The binder covers a surface of Sal-like protein 4 that spans two zinc fingers, taking in the helix of each and the loop and strand residues beside them. It is a helical minibinder of 87 residues, and its second and third helices face the target. All structures and binding effects here are computed rather than measured, and they may be mistaken.

The target sequence: GHMMTPLLAAQPRRQAKQHGCTRCGKNFSSASALQIHERTHTGEKPFVCNICGRAFTTKGNLKVHYMTHGANNNSARRG

The starting binder: PSEYSRRAIRELISIGREAVRRIRSAGSDDEVASTYKSAMARIESADDEGERRAREAGSRREKMSIAKTAARMENIILEAAMEVLNQ

Each variant carries one mutation in the binder and is compared with the parent sequence, meaning the best design up to that point.

Should Glu51Arg be avoided?

Prediction: Not necessarily; it is about neutral. Binder Glu51, on helix 2, forms a salt bridge with target Lys63, and arginine replaces that attraction with a like charge close to the lysine. This might be expected to hurt, but binder Asp47 also pairs with Lys63 in the starting design and may be enough. The parent sequence keeps Glu51.

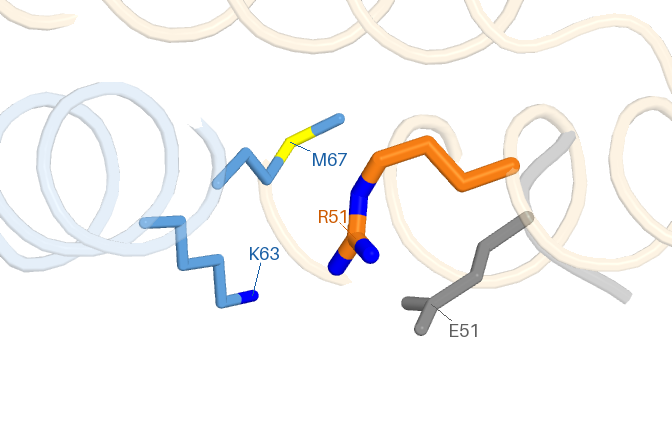
Glu51Arg near target Lys63 and Met67, with the old side chain in gray, the new one in orange and target residues in blue. Dashes in these pictures mark polar contacts in a single prediction; the text follows the consensus of the predictions, so the two can differ.

In what direction, if any, would Asp30Ser move binding to the target?

Prediction: Upward. Binder Asp30, on helix 2, only grazes the target's loop residues Ser29 and Ser30. The new serine makes a hydrogen bond to target Ser29, so a short, neutral hydroxyl seems to fit this polar loop better than a carboxylate does. Asp30Ser is carried forward.

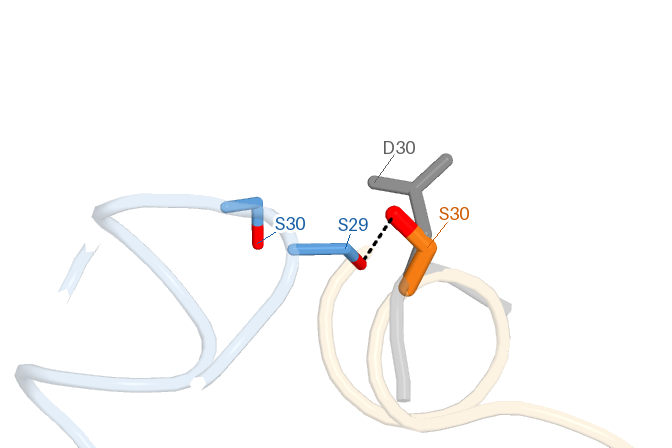
Asp30Ser beside target Ser29 and Ser30.

True or false: Ala67Met would cost the binder some of its binding to the target.

Prediction: True, binding is lost. Binder Ala67, on helix 3, rests against target Met67. A methionine in its place keeps that contact and also reaches target Lys63 and Val64, so the contacts alone do not explain the loss. Confining a long, flexible side chain may cost more than the extra packing returns. Ala67 stays.

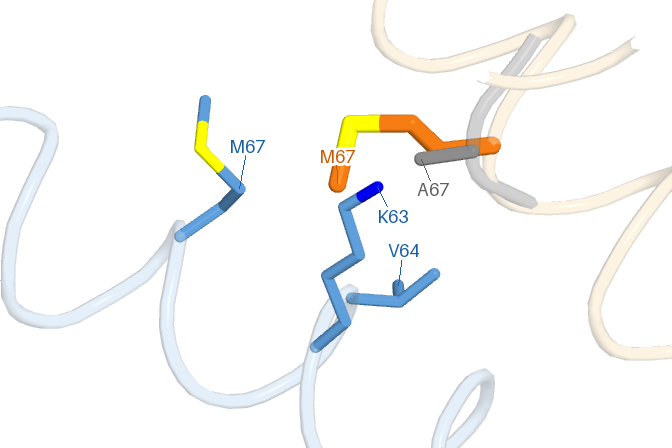
Ala67Met with target Lys63, Val64 and Met67.

Does Glu74Val reduce binding to the target?

Prediction: Yes, it reduces it sharply. Binder Glu74, on helix 3, lies against target Thr58 and hydrogen-bonds both to that residue and to the backbone of target Gly60, at the start of the second finger's helix. Valine has no polar group to make these bonds. The variant cannot be placed on the target with confidence, which suggests that this position helps anchor the complex. It is set aside.

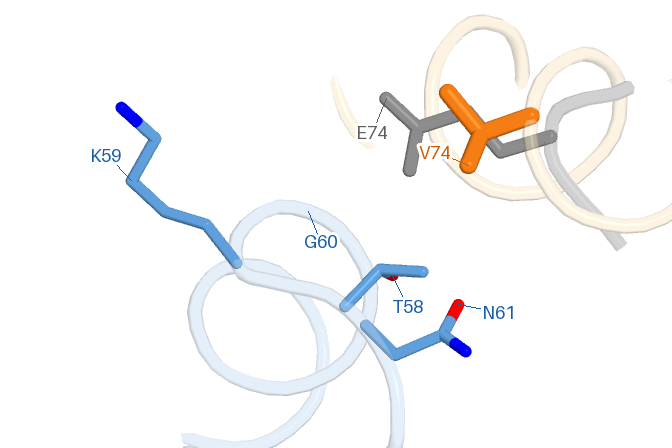
Glu74Val near target Thr58, Lys59, Gly60 and Asn61.

Would the Tyr36Trp variant outcompete the parent sequence for the target?

Prediction: No, plausibly it would lose by a wide margin. Binder Tyr36, on helix 2, leans on target Ile36 in the first finger's helix. Tryptophan does so too, but the salt bridge between binder Glu44 and target Lys59 disappears. The larger ring may shift the helix enough to spoil a pairing two turns away. Tyr36 is kept.

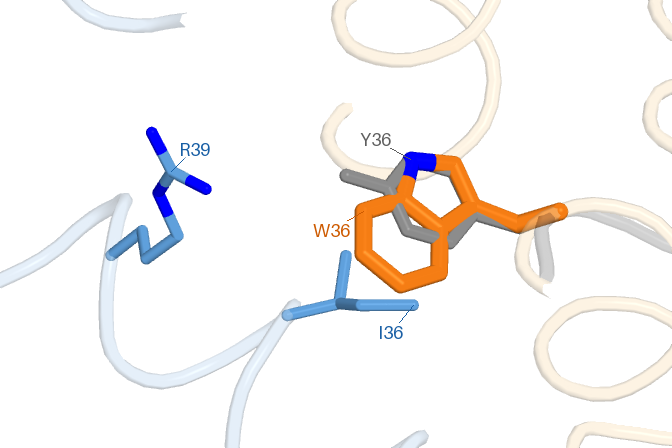
Tyr36Trp with target Ile36 and Arg39.

Should Asn86Ser be avoided?

Prediction: No, it boosts binding. In the parent sequence, binder Asn86, near the end of helix 3, makes only glancing contact with target Lys26, His37 and Thr40. Serine forms a hydrogen bond to Thr40, probably because its shorter side chain sets a polar group at a better distance. The parent sequence now carries Asp30Ser + Asn86Ser.

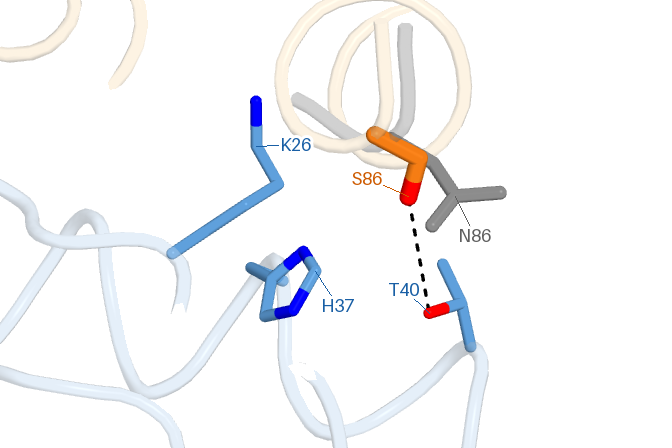
Asn86Ser near target Lys26, His37 and Thr40.

In what direction, if any, would Glu44Met move binding to the target?

Prediction: Downward. Binder Glu44, on helix 2, makes a salt bridge with target Lys59. Methionine is similar in length but uncharged, and it finds no lasting contact with the target. The position appears to need its charge as well as its reach, and Glu44 remains.

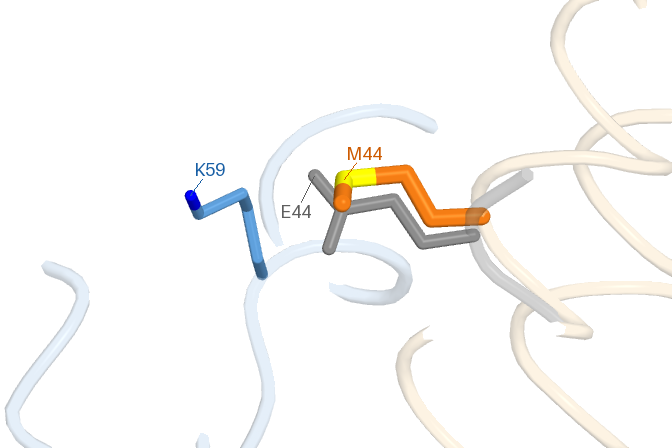
Glu44Met beside target Lys59.

True or false: Glu74Val, made in the parent sequence that now includes Asn86Ser, would cost the binder some of its binding.

Prediction: True, much of it is lost. This time there is a pose to inspect. Binder Val74 lies against target Thr58 as the glutamate did, but the hydrogen bond to the target's Gly60 backbone is gone. Binder Ala71 also leaves target Asn61, and binder Ser86 loses its bond to target Thr40. Packing on Thr58 seems insufficient without the polar bond, and valine is again passed over.

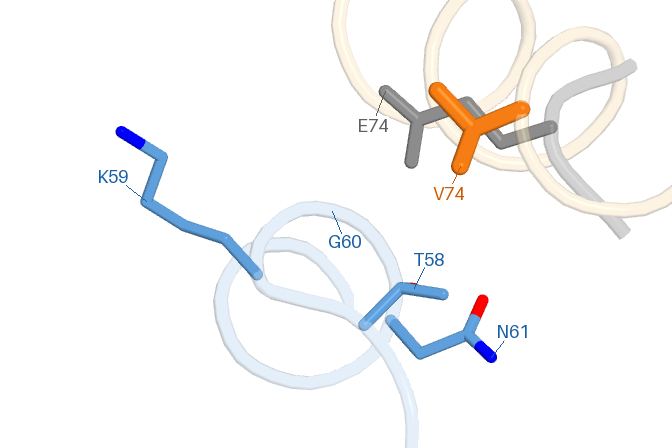
Glu74Val in the Asn86Ser background, with target Thr58, Lys59, Gly60 and Asn61.

Does Tyr36Asp reduce binding to the target?

Prediction: Yes, it reduces it greatly. Aspartate still touches target Ile36, but it offers a small charged group where tyrosine offered a broad ring, and the bond from binder Ser86 to target Thr40 is lost. Together with the tryptophan result, this suggests that touching Ile36 is not enough, and that the size and character of the side chain matter. The parent sequence is unchanged.

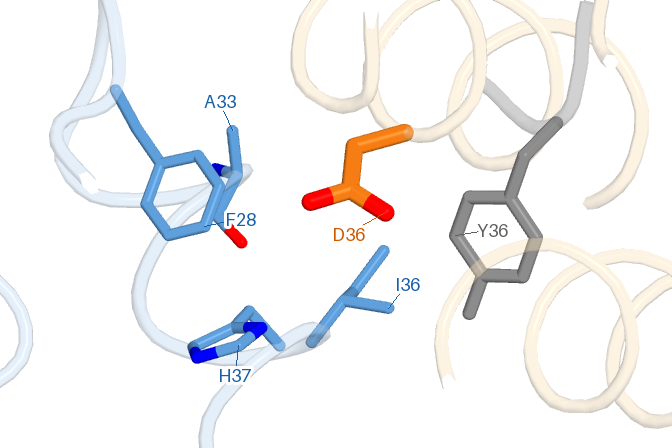
Tyr36Asp with target Phe28, Ala33, Ile36 and His37, the old binder laid onto the new pose.

Would the Ala67Ile variant outcompete the parent sequence for the target?

Prediction: Plausibly not; they look evenly matched. Binder Ala67 now just brushes target Val64 and Met67, whereas isoleucine sits against both and against target Lys63. Binder Asn75 gains a hydrogen bond to target Thr58, while binder Ala71 loses touch with target Asn61. Isoleucine reaches the same residues that methionine did, and may be better tolerated because it is shorter and less flexible. Neither improves on alanine, which stays.

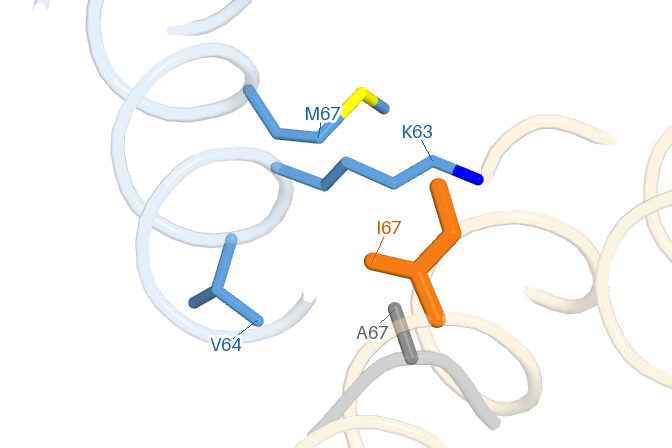
Ala67Ile with target Lys63, Val64 and Met67.

Should Leu85Ile be avoided?

Prediction: Yes, binding drops steeply. Binder Leu85, late in helix 3, nestles among target Phe28, Ala33, Ile36 and His37, and its backbone hydrogen-bonds to His37. Isoleucine touches the same residues but loses that bond. Next door, binder Ser86 trades its bond with target Thr40 for a backbone bond to target Lys26. Isoleucine branches closer to the main chain, which probably forces the helix end to sit differently in this pocket. Leu85 is retained.

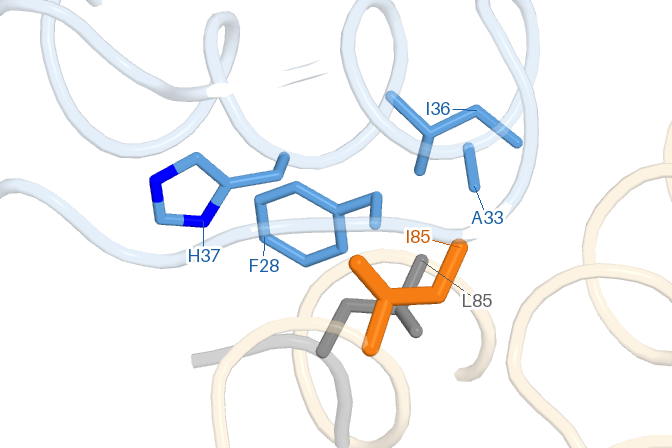
Leu85Ile among target Phe28, Ala33, Ile36 and His37.

In what direction, if any, would Glu44Pro move binding to the target?

Prediction: Far downward. Proline removes the carboxylate that pairs with target Lys59, and no reliable pose emerges. It also lacks the backbone NH that a helix uses for its own hydrogen bonds. A distorted helix 2, on top of the lost salt bridge, would explain why it fares worse than methionine. The mutation is dropped.

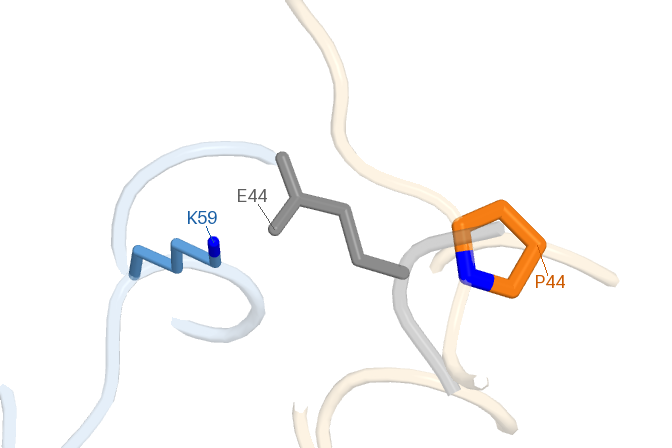
Glu44Pro beside target Lys59.

True or false: Glu74Pro would cost the binder some of its binding to the target.

Prediction: True, and the loss is large. Binder Glu74 contacts target Thr58 and bonds to the backbone of target Gly60, whereas the proline variant has no trustworthy placement. Like valine, proline cannot supply the side-chain hydrogen bond, and it probably kinks helix 3 as well. The parent sequence stands.

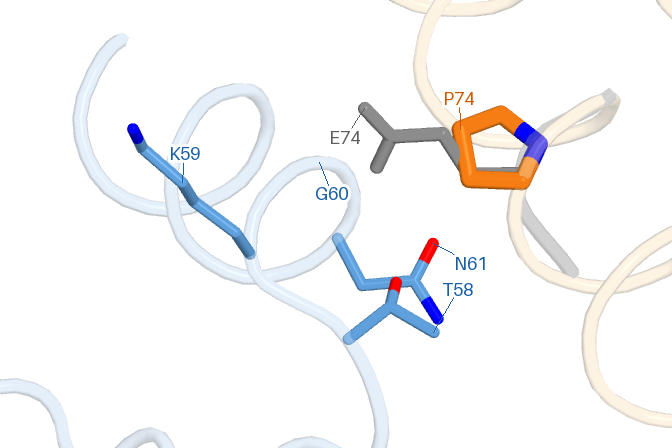
Glu74Pro near target Thr58, Lys59, Gly60 and Asn61.

Does Lys63Tyr reduce binding to the target?

Prediction: Yes, it reduces it. The binder's own Lys63, on helix 3, lies against target Met67. Tyrosine keeps that contact without adding another, and binder Ala71 parts from target Asn61. That contact also goes in the neutral Ala67Ile variant, so the cause of the loss is unclear. The binder keeps its lysine.

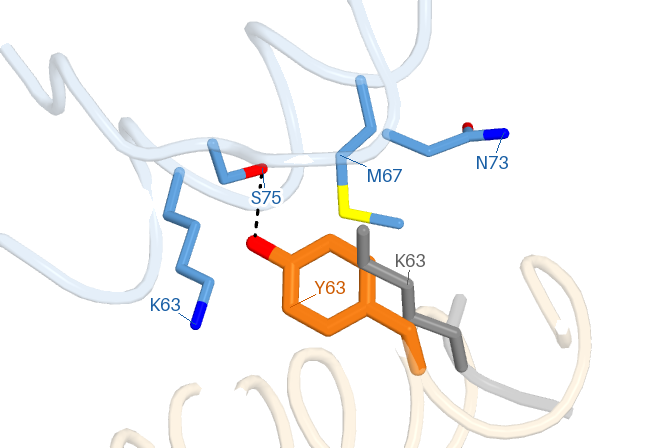
The binder mutation Lys63Tyr with target Lys63, Met67, Asn73 and Ser75.

Would the Glu74Gln variant outcompete the parent sequence for the target?

Prediction: Yes, plausibly it would. Glutamine preserves both the packing on target Thr58 and the hydrogen bond to the target's Gly60 backbone. Binder Asn75 gains a bond to Thr58, and binder Ala71 loses contact with target Asn61. The same exchange accompanies Ala67Ile without benefit, so it is unlikely to be the whole explanation. Glutamine has the shape and reach of glutamate, and a neutral amide may be cheaper to bury than a charge. Glu74Gln joins the parent sequence.

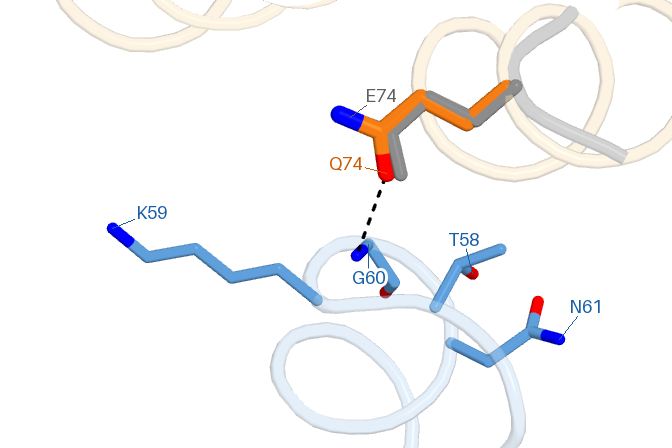
Glu74Gln with target Thr58, Lys59, Gly60 and Asn61.

Should Leu85Arg be avoided?

Prediction: Yes, binding falls a long way. Binder Leu85 fills the pocket formed by target Phe28, Ala33, Ile36 and His37, whereas arginine merely skims Phe28 and the backbone bond to His37 is lost. A new contact between binder Leu78 and target Thr58 does not compensate. A long, charged side chain seems ill suited to this largely hydrophobic hollow, and leucine stays.

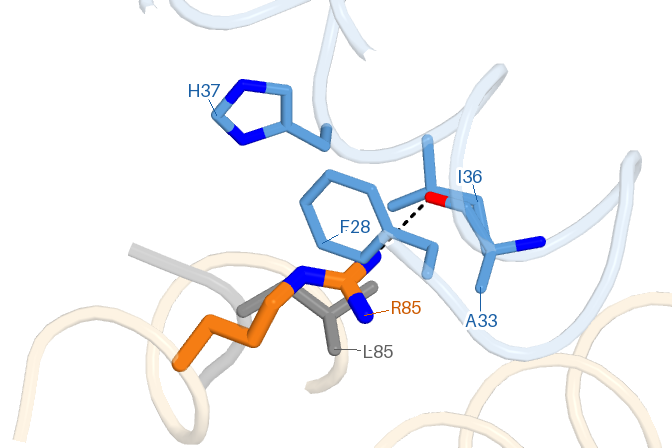
Leu85Arg near target Phe28, Ala33, Ile36 and His37.

In what direction, if any, would Gln74Lys move binding to the target?

Prediction: Steeply downward. Binder Gln74 rests on target Thr58 and bonds to the backbone of target Gly60, but with lysine the binder has no dependable pose. The start of a helix exposes backbone NH groups, which pair with hydrogen-bond acceptors. Glutamate and glutamine both offer an accepting oxygen, while the side chains of lysine, valine and proline do not, an explanation that fits every variant at this position. Lysine also brings positive charge near target Lys59. Gln74 is kept.

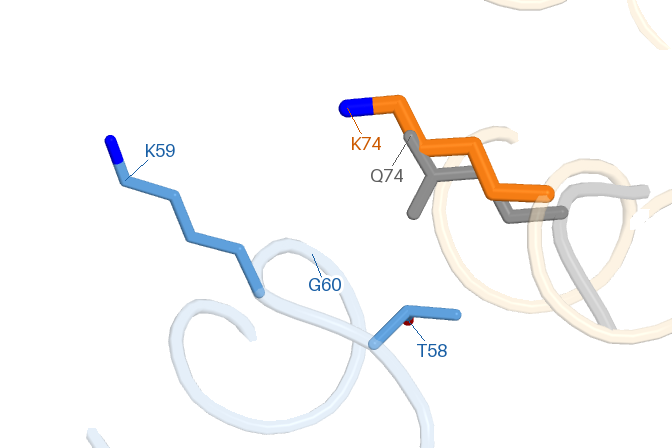
Gln74Lys near target Thr58, Lys59 and Gly60.

The best design overall is Asp30Ser + Asn86Ser + Glu74Gln. It is predicted to bind far better than the starting binder, and its interface is modelled with confidence.

The final sequence: PSEYSRRAIRELISIGREAVRRIRSAGSDSEVASTYKSAMARIESADDEGERRAREAGSRREKMSIAKTAARMQNIILEAAMEVLSQ

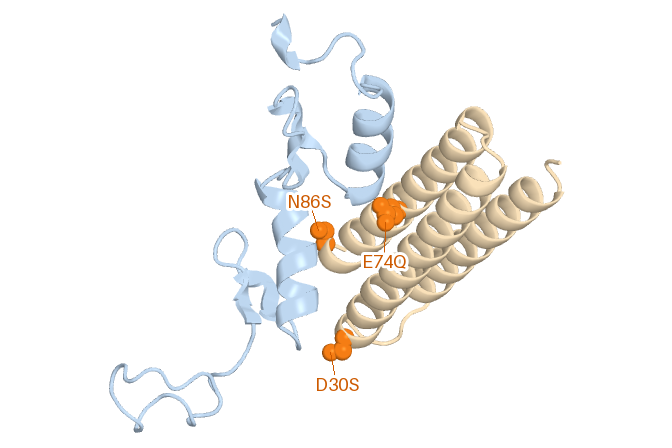
The whole final complex, with the target in pale blue, the binder in pale orange and the side chains that differ from the start as orange spheres.

On the first finger, the predictions favor leucine at binder position 85, filling the pocket of target Phe28, Ala33, Ile36 and His37, and tyrosine at binder position 36, against target Ile36. At the edges they favor small polar side chains, with serine at binder positions 30 and 86. The first bonds to target Ser29. The second bonds to target Thr40 in some models but not in the final one, so the reason for its benefit is less certain.

On the second finger, they favor a hydrogen-bond acceptor at binder position 74 that can reach the target's Gly60 backbone, preferably glutamine, and an acidic side chain at binder position 44 to pair with target Lys59. Binder Asp47, Asp48 and Glu51 surround target Lys63 in the final model, although the charge at 51 appears dispensable. Near target Met67, alanine is sufficient at binder position 67, and lysine is preferred to tyrosine at binder position 63.

The predictions weigh against proline within these binder helices, against isoleucine or arginine at 85, against tryptophan or aspartate at 36, and against side chains that cannot accept a hydrogen bond at 74. They also give no reward for extra bulk at 63 or 67, where a larger side chain at best leaves expected binding unchanged.